Changing a minibinder against VirB7

The target is the type IV secretion system putative lipoprotein VirB7 from Pseudomonadota.

Target sequence: MKKYLLTAFFAVFLTACQTLPARGQAEKAQFDQAVSLYQAKNYAQAKQLFEQSTHMKAKRYLGLMYLNGEGVAKDKKQAFAYFKQASEQGDITSQYWLGFCCENGIGTAQNLTQAVGWYKKSAARGDHISQPAIEALKRLNVK

Starting binder sequence: MKMSNDELYFYYTGLYDLAKSMKNILEEFLKATDSKEDKAELKEMIKIFKELIKILKKIKKELIRRNNDDDSSESLRKLQ

Co-folded model of the target and the binder:
């Protein structure tokens, strides 16, 4: 008799899976709307949507907003925290910004060893996205 | 029906979260059951979800890599 409960369990799982494409489309649309609002300098509404988003780039945008005071007062520690979250999720651009923060003591104590570590992660792919980190490593004379 | 890299990222993130939730539910059932046969069946189901989660982690990692292919040069210039 336990097999009927386990069969129902898998049926629920498979049924829930069928909702995922529509949810993915809605989540992308929300992130795209947040970016559009940010580009239009509607920072208050953009911030609200970025905070609701699970996209790693949403954290990068929030980091930039706190760094530059866009719709919020400048907050270097909050900027650093958001860049760290995005960097840990694998956002190469945020790994560069996190390295930049570590190098220059922005929202954290200056730490050149940590800066080089994050620049190396950002540089690892070696294409145009990696270019700011590659240039930073050259400037710091890192092999 | 062709999904963008962003749509695929959200899809597989949702699937990963769902698979983890289903595994956690099975683990709770395992704690609550006394039957040796039922425990063995639950352990096998948990093993299936563990393997699915491993595959989904690899897919998510690749989609993160692909989403870094987006042009982000405008974001890089904001500090200048």
């Amino acid at each position: 008799m336990k097999k009927y409960l386990l069969t129902a369990f898998f049926a629920v799982f498979l049924t829930a899976c069928q909702t995922l494409p529509a949810r993915g489309q809605a989540e992308k649309a929300q992130f795209d709307q947040a970016v559009s609002l940010y580009q239009a300098k509607n920072y208050a509404q953009a911030k609200q949507l970025f905070e609701q988003s699970t996209h790693m780039k949403a954290k990068r945008y929030l980091g930039l907003m706190y760094l530059n005071g866009e719709g919020v007062a400048k907050d270097k520690k909050q900027a650093f925290a958001y860049f760290k979250q995005a960097s840990e999720q694998g956002d190469i651009t945020s790994q560069y910004w996190l390295g930049f923060c570590c190098e220059n003591g922005i929202g954290t104590a200056q730490n050149l060893t940590q800066a080089v570590g994050w620049y190396k992660k950002s540089a690892a792919r070696g294409d145009h996205i990696s270019q700011p980190a590659i240039e930073a490593l050259k400037r710091l004379n890192v092999k | 029906m062709k999904m963008s890299n962003d749509e695929l990222y959200f899809y597989y993130t949702g699937l990963y979260d769902l698979a983890k939730s289903m595994k956690n539910i099975l683990e709770e059932f395992l704690k609550a059951t006394d039957s040796k046969e039922d425990k063995a069946e639950l352990k096998e189901m948990i093993k299936i979800f563990k393997e699915l989660i491993k595959i989904l982690k690899k897919i998510k990692k690749e989609l993160i890599r692909r989403n870094n292919d987006d042009d982000s040069s405008e974001s890089l210039r904001k500090l200048q």

All structures and outcomes here are computed predictions, not measurements from an assay.

1. The first round makes two changes in the binder's second helix, D38E and S75N. D38 rests against target K2, and S75 hydrogen-bonds to target R60. Compared with the starting design, the modelled interface is essentially unchanged, so neither change is kept. E38 reaches target M1 and bonds to its backbone, while N75 has no lasting partner. The gain and loss may cancel, or both contacts may matter little.

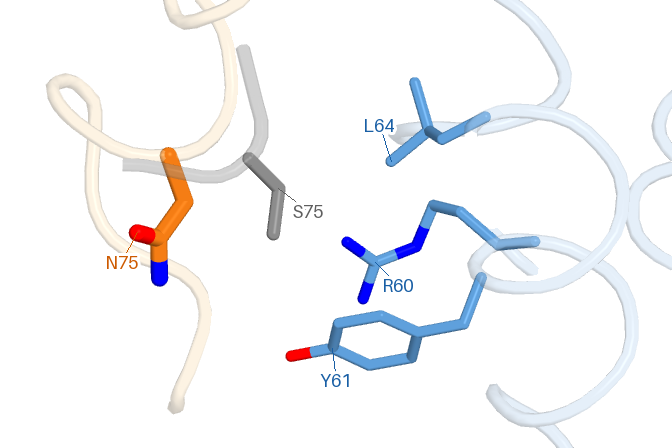
Binder change S75N near target R60, Y61 and L64, with the old side chain gray, the new one orange and target residues blue. Each close-up shows one of several predicted models, with close polar atoms joined by dashes; the text goes by what most predictions agree on, which may be fewer bonds.

2. L76M replaces a second-helix leucine that lies against target T93 and P132. The change is computed to be neutral, and the starting design stays. Methionine meets the same two residues, suggesting that either hydrophobic side chain fits, although binder L15 and L52 lose touch with target F13.

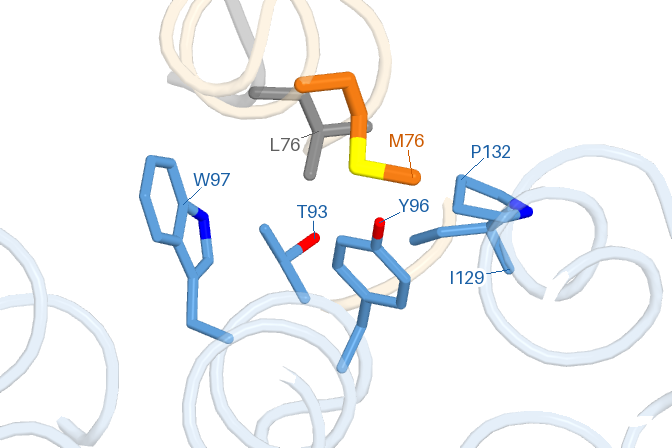
Binder change L76M beside target T93, W97 and P132.

3. L18E and A19R place two charges in the first helix. L18 sits against target F13, A16 and C17, while A19 only grazes that F13. The modelled interface deteriorates sharply, and both changes are dropped. The binder can no longer be placed on the target with confidence, so its new contacts are unknown. A likely cause is the cost of burying charge against a nonpolar surface, though neither change is tested alone.

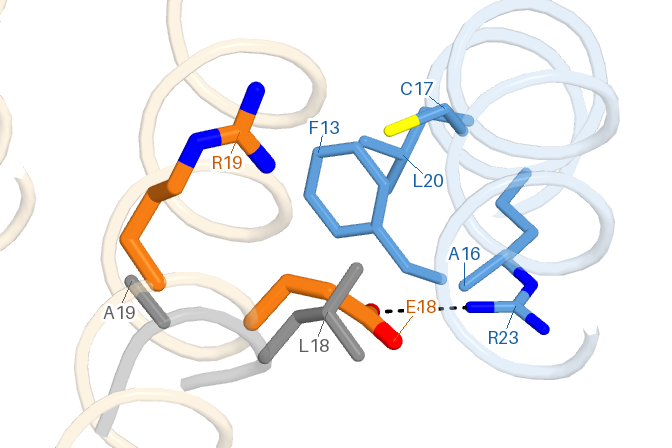
Binder changes L18E and A19R with target F13, A16, C17, L20 and R23.

4. G14D adds a side chain where a first-helix glycine just brushes target L20. This is computed to be favorable, and the variant becomes the best design so far. D14 lies near the like charge of target E27, which does not explain the gain. Elsewhere, binder Y9 now meets target H55 and bonds to the backbone of target M56, and binder F10 reaches target F31. Replacing a flexible glycine may steady the helix and help seat these rings.

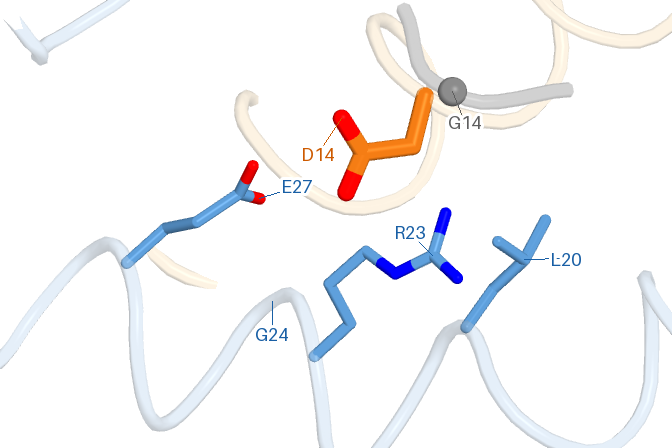
Binder change G14D among target L20, R23, G24 and E27.

5. This round pairs F10Y with D71S. Binder F10 nestles among target G24, E27, K28, F31 and H55, and binder D71 forms salt bridges with target K57 and R60. The modelled interface deteriorates, so the pair is discarded. Y10 keeps most of its neighbors but loses target F31, S71 forms neither salt bridge, and binder Y9 loses its bond to target M56. The added ring hydroxyl, the missing negative charge or both could be responsible.

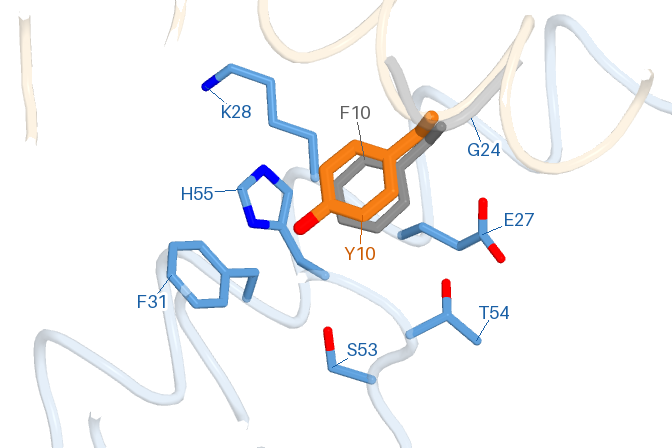
Binder change F10Y among target G24, E27, K28, F31 and H55.

6. M45I and N67S both fall in the second helix. M45 touches target L6 and F9, whereas N67 only skims target H55, M56 and K57. Together they are computed to be favorable, and both are carried forward with G14D. I45 lies against target L6 and F10, S67 hydrogen-bonds to target K57, and binder F29 and L76 pick up target F9 and H128, respectively. Better nonpolar packing or the new bond may account for the gain, but their shares cannot be separated.

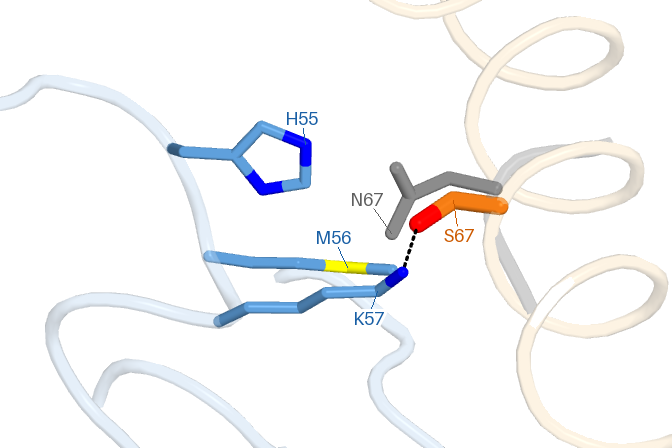
Binder change N67S beside target H55, M56 and K57.

7. L18I exchanges the leucine facing target F13, A16 and C17 for its isomer. Relative to the best design so far, the modelled interface deteriorates, and leucine stays. I18 touches target F13 and L20 but no longer A16 or C17, and binder F29 leaves target F9. Isoleucine branches closer to the backbone, so this site probably depends on shape as well as hydrophobicity.

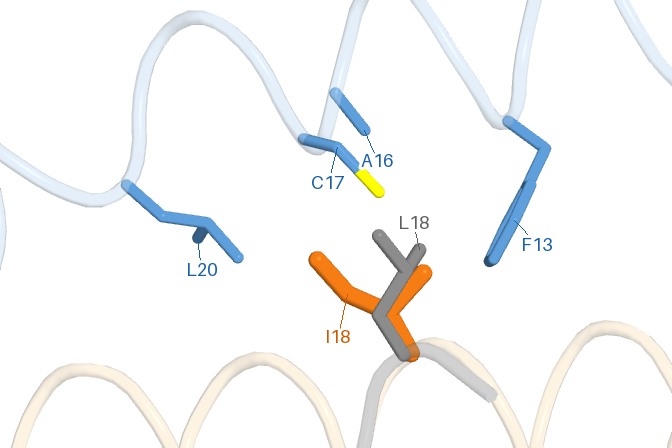
Binder change L18I against target F13, A16, C17 and L20.

8. L42Y introduces an aromatic ring at a second-helix position that has only glancing contact with target L6. The change is computed to be strongly unfavorable and is not kept. Y42 meets target L5, and some contacts appear near the start of the first helix, but binder L18 loses target F13, A16 and C17. The bulky ring may push the target helix out of its fit farther along the interface.

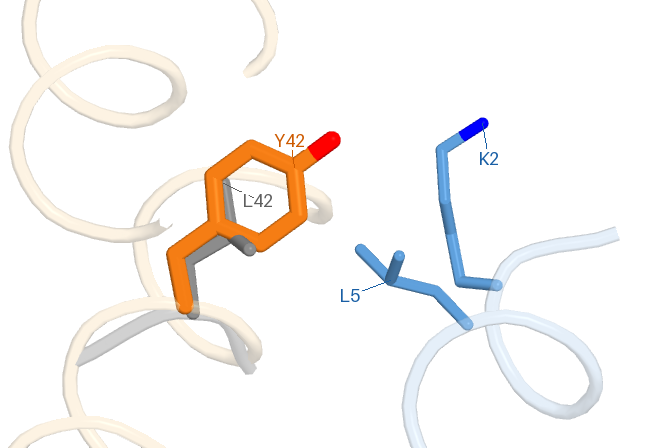
Binder change L42Y near target K2 and L5, with the old binder laid onto the new pose.

9. Near the binder's C terminus, K78L replaces a lysine that has no consistent contact with the target. The modelled interface holds level, and lysine is retained. L78 only brushes target L64 and W97, probably burying too little of its nonpolar surface to matter.

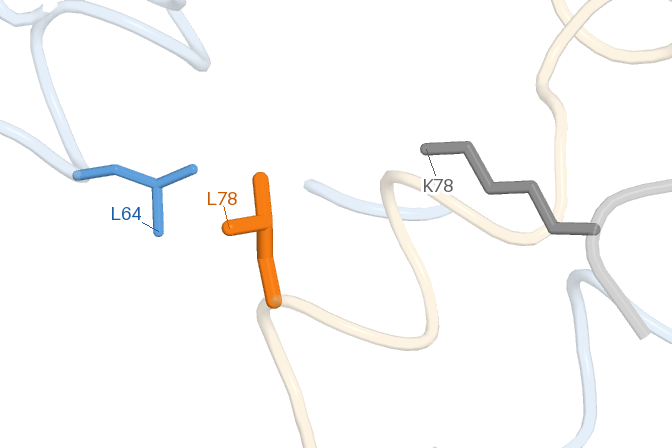
Binder change K78L near target L64, with the old binder laid onto the new pose.

10. Y9I alters the first-helix tyrosine that leans on target H55 and hydrogen-bonds to the backbone of target M56. Here the modelled interface deteriorates greatly, so tyrosine stays. I9 finds no stable partner, the binder shifts, and binder D6 loses its bond to target H55. Isoleucine offers neither a ring nor a hydroxyl, and the shift suggests that tyrosine helps fix the binder's orientation.

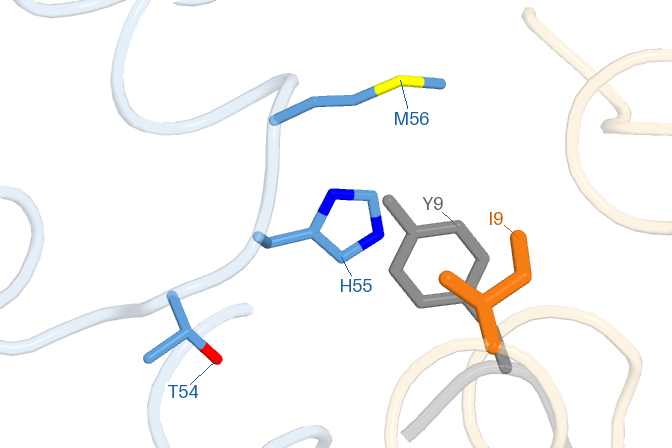
Binder change Y9I beside target T54, H55 and M56.

11. S75D puts a negative charge on a second-helix position that, in the best design so far, makes no persistent target contact. The computed effect is neutral, and the change is left behind. D75 merely grazes target Y61 and gains no salt bridge, consistent with a position at the margin of the interface.

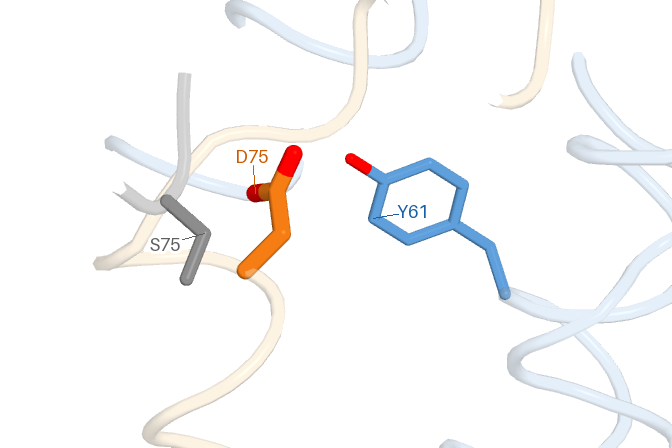
Binder change S75D near target Y61, with the old binder laid onto the new pose.

12. L52M lengthens a second-helix side chain that scarcely reaches target F13. The modelled interface neither improves nor deteriorates appreciably, and leucine remains. M52 does settle against target F13, but binder L18 already touches that ring, so further coverage may add little.

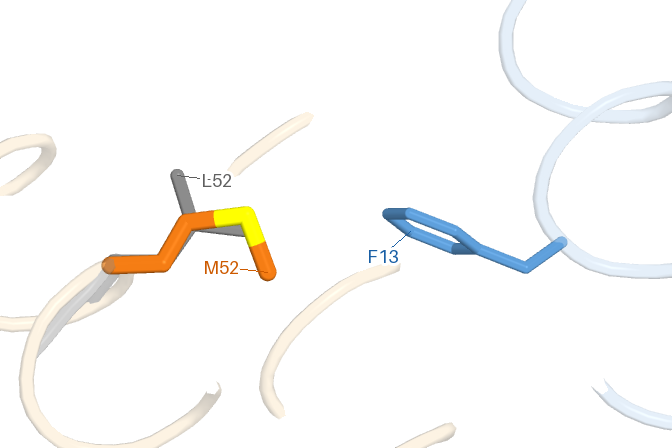
Binder change L52M beside target F13.

13. This round combines M1S and I25L. Binder M1 lies in a loop with no regular target partner, and I25, in the first helix, touches target F9. The pair is computed to be neutral and is not adopted. S1 stays free, L25 keeps target F9, and binder L79 gains target H128. Unlike position 18, position 25 appears to accept either isomer.

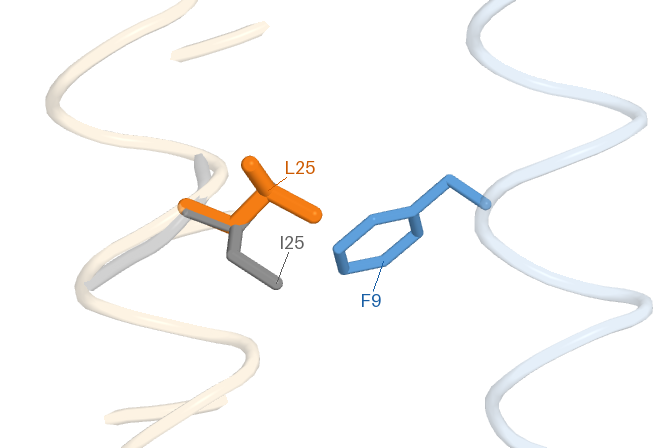
Binder change I25L against target F9.

14. L76S substitutes a small polar residue for the leucine that now rests on target H128. Little happens to the modelled interface, and the best design so far stands. S76 keeps only a faint contact with the histidine. Taken with the methionine of round 2, this suggests that the side chain here contributes little.

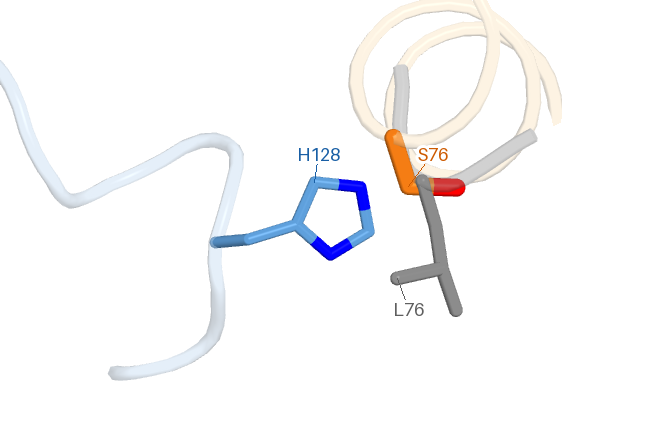
Binder change L76S beside target H128.

15. L26A trims a first-helix leucine that presses on target F9. The modelled interface improves, and the change joins G14D, M45I and N67S. A26 still touches target F9, while binder L15, D38 and E41 gain target F13, L5 and K3, respectively. Binder I45 gives up target F10, and binder F49 gives up target F9. The smaller side chain may let the target's N-terminal helix settle more comfortably along the binder.

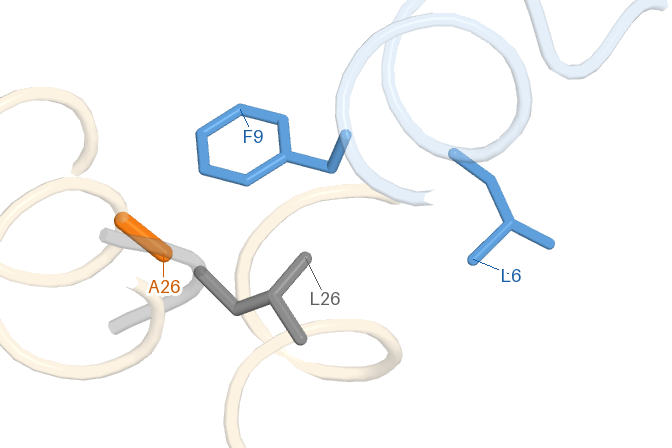
Binder change L26A near target L6 and F9.

16. L15M replaces the first-helix leucine that spans target F13 and L20. It is computed to be unfavorable and is set aside. M15 keeps target L20 but trades F13 for C17, and binder Y9 and S67 lose backbone hydrogen bonds with target M56 and K57. The longer, more flexible chain may seat the helix differently enough to disturb these distant bonds.

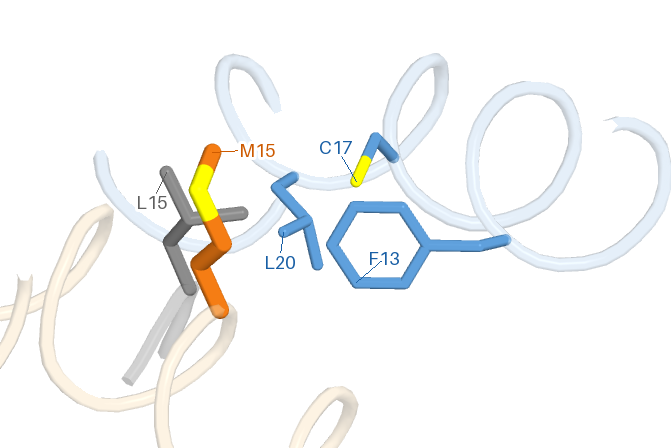
Binder change L15M among target F13, C17 and L20.

17. D38E is now made alone, at an aspartate that touches target L5. The modelled interface stays about the same, so aspartate is retained. E38 meets the same leucine, and binder I48 and F49 gain target F10 without evident benefit. As round 1 also suggests, either acidic residue seems to serve here.

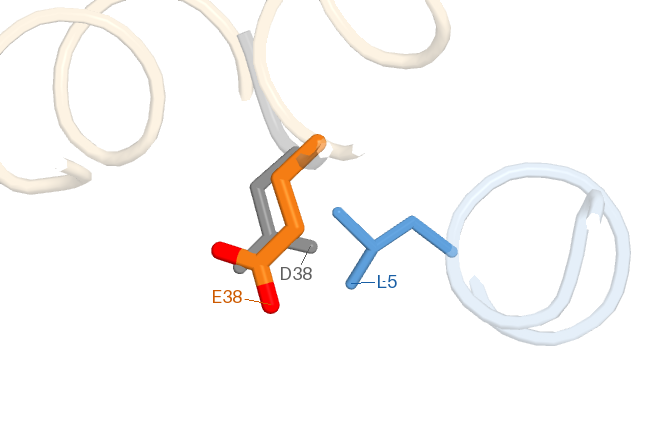
Binder change D38E beside target L5.

18. F10N and I48L alter one residue in each helix. Binder F10 contacts target G24, E27, K28, F31 and H55, while I48 only skims target L6. The pair is computed to be highly unfavorable and is dropped. N10 bonds to the backbone of target G24 but loses target K28, F31 and H55, and binder Y9 lets go of target H55 and M56. L48 remains marginal, so removal of the ring is the likelier cause, though it is not isolated.

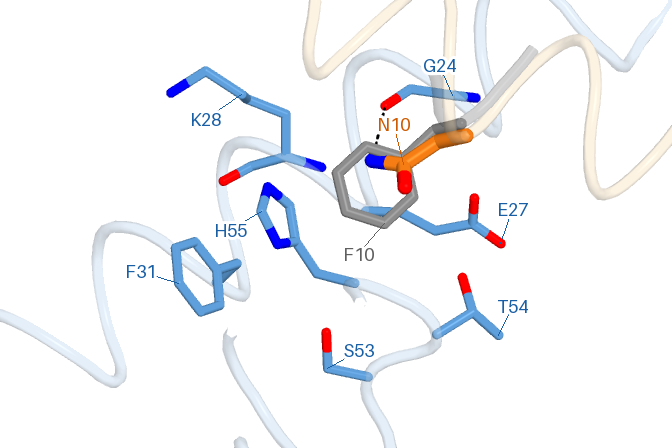
Binder change F10N among target G24, E27, K28, F31 and H55.

The best design overall comes from round 15 and carries G14D, L26A, M45I and N67S. Its interface is predicted with confidence and is computed to be far more favorable than that of the starting design.

Final binder sequence: MKMSNDELYFYYTDLYDLAKSMKNIAEEFLKATDSKEDKAELKEIIKIFKELIKILKKIKKELIRRSNDDDSSESLRKLQ

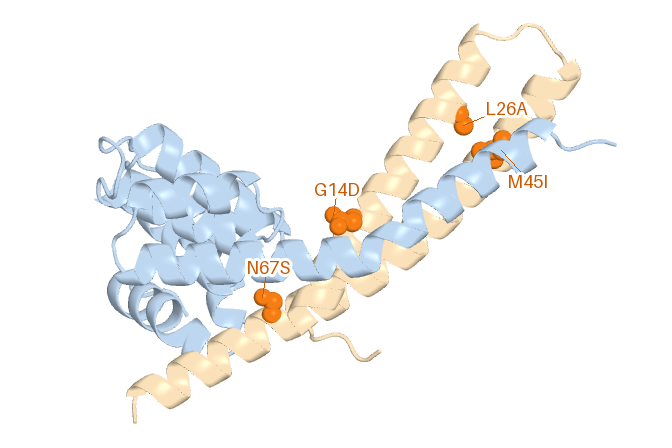
The final complex, with the target pale blue, the binder pale orange and side chains that differ from the start shown as orange spheres.

Against this target, the predictions favor an aromatic pair on the binder's first helix: Y9 to engage target H55 and the backbone of M56, and F10 to fill the site around target K28, F31 and H55. They also favor a closely fitted nonpolar face along the target's N-terminal helix. Leucines at binder 15 and 18 cover the stretch from target F13 to L20, a small alanine at 26 faces target F9, and binder L42 and I45 meet target L5 and F9.

Polar contacts complete the favored design. Aspartate is preferred to glycine at binder 14, and in the final model it forms a salt bridge with target R23. Binder S67 bonds to target K57, and binder D71 pairs with target K57 and R60, although the evidence for these two, as for binder F10 and I45, comes from paired changes.

The predictions disfavor charges at binder 18 and 19 together, altered side-chain shape at 15 or 18, a bulky ring at 42, and replacement of the aromatic pair. They are largely indifferent to the changes tried at binder 1, 25, 38, 52, 75, 76 and 78.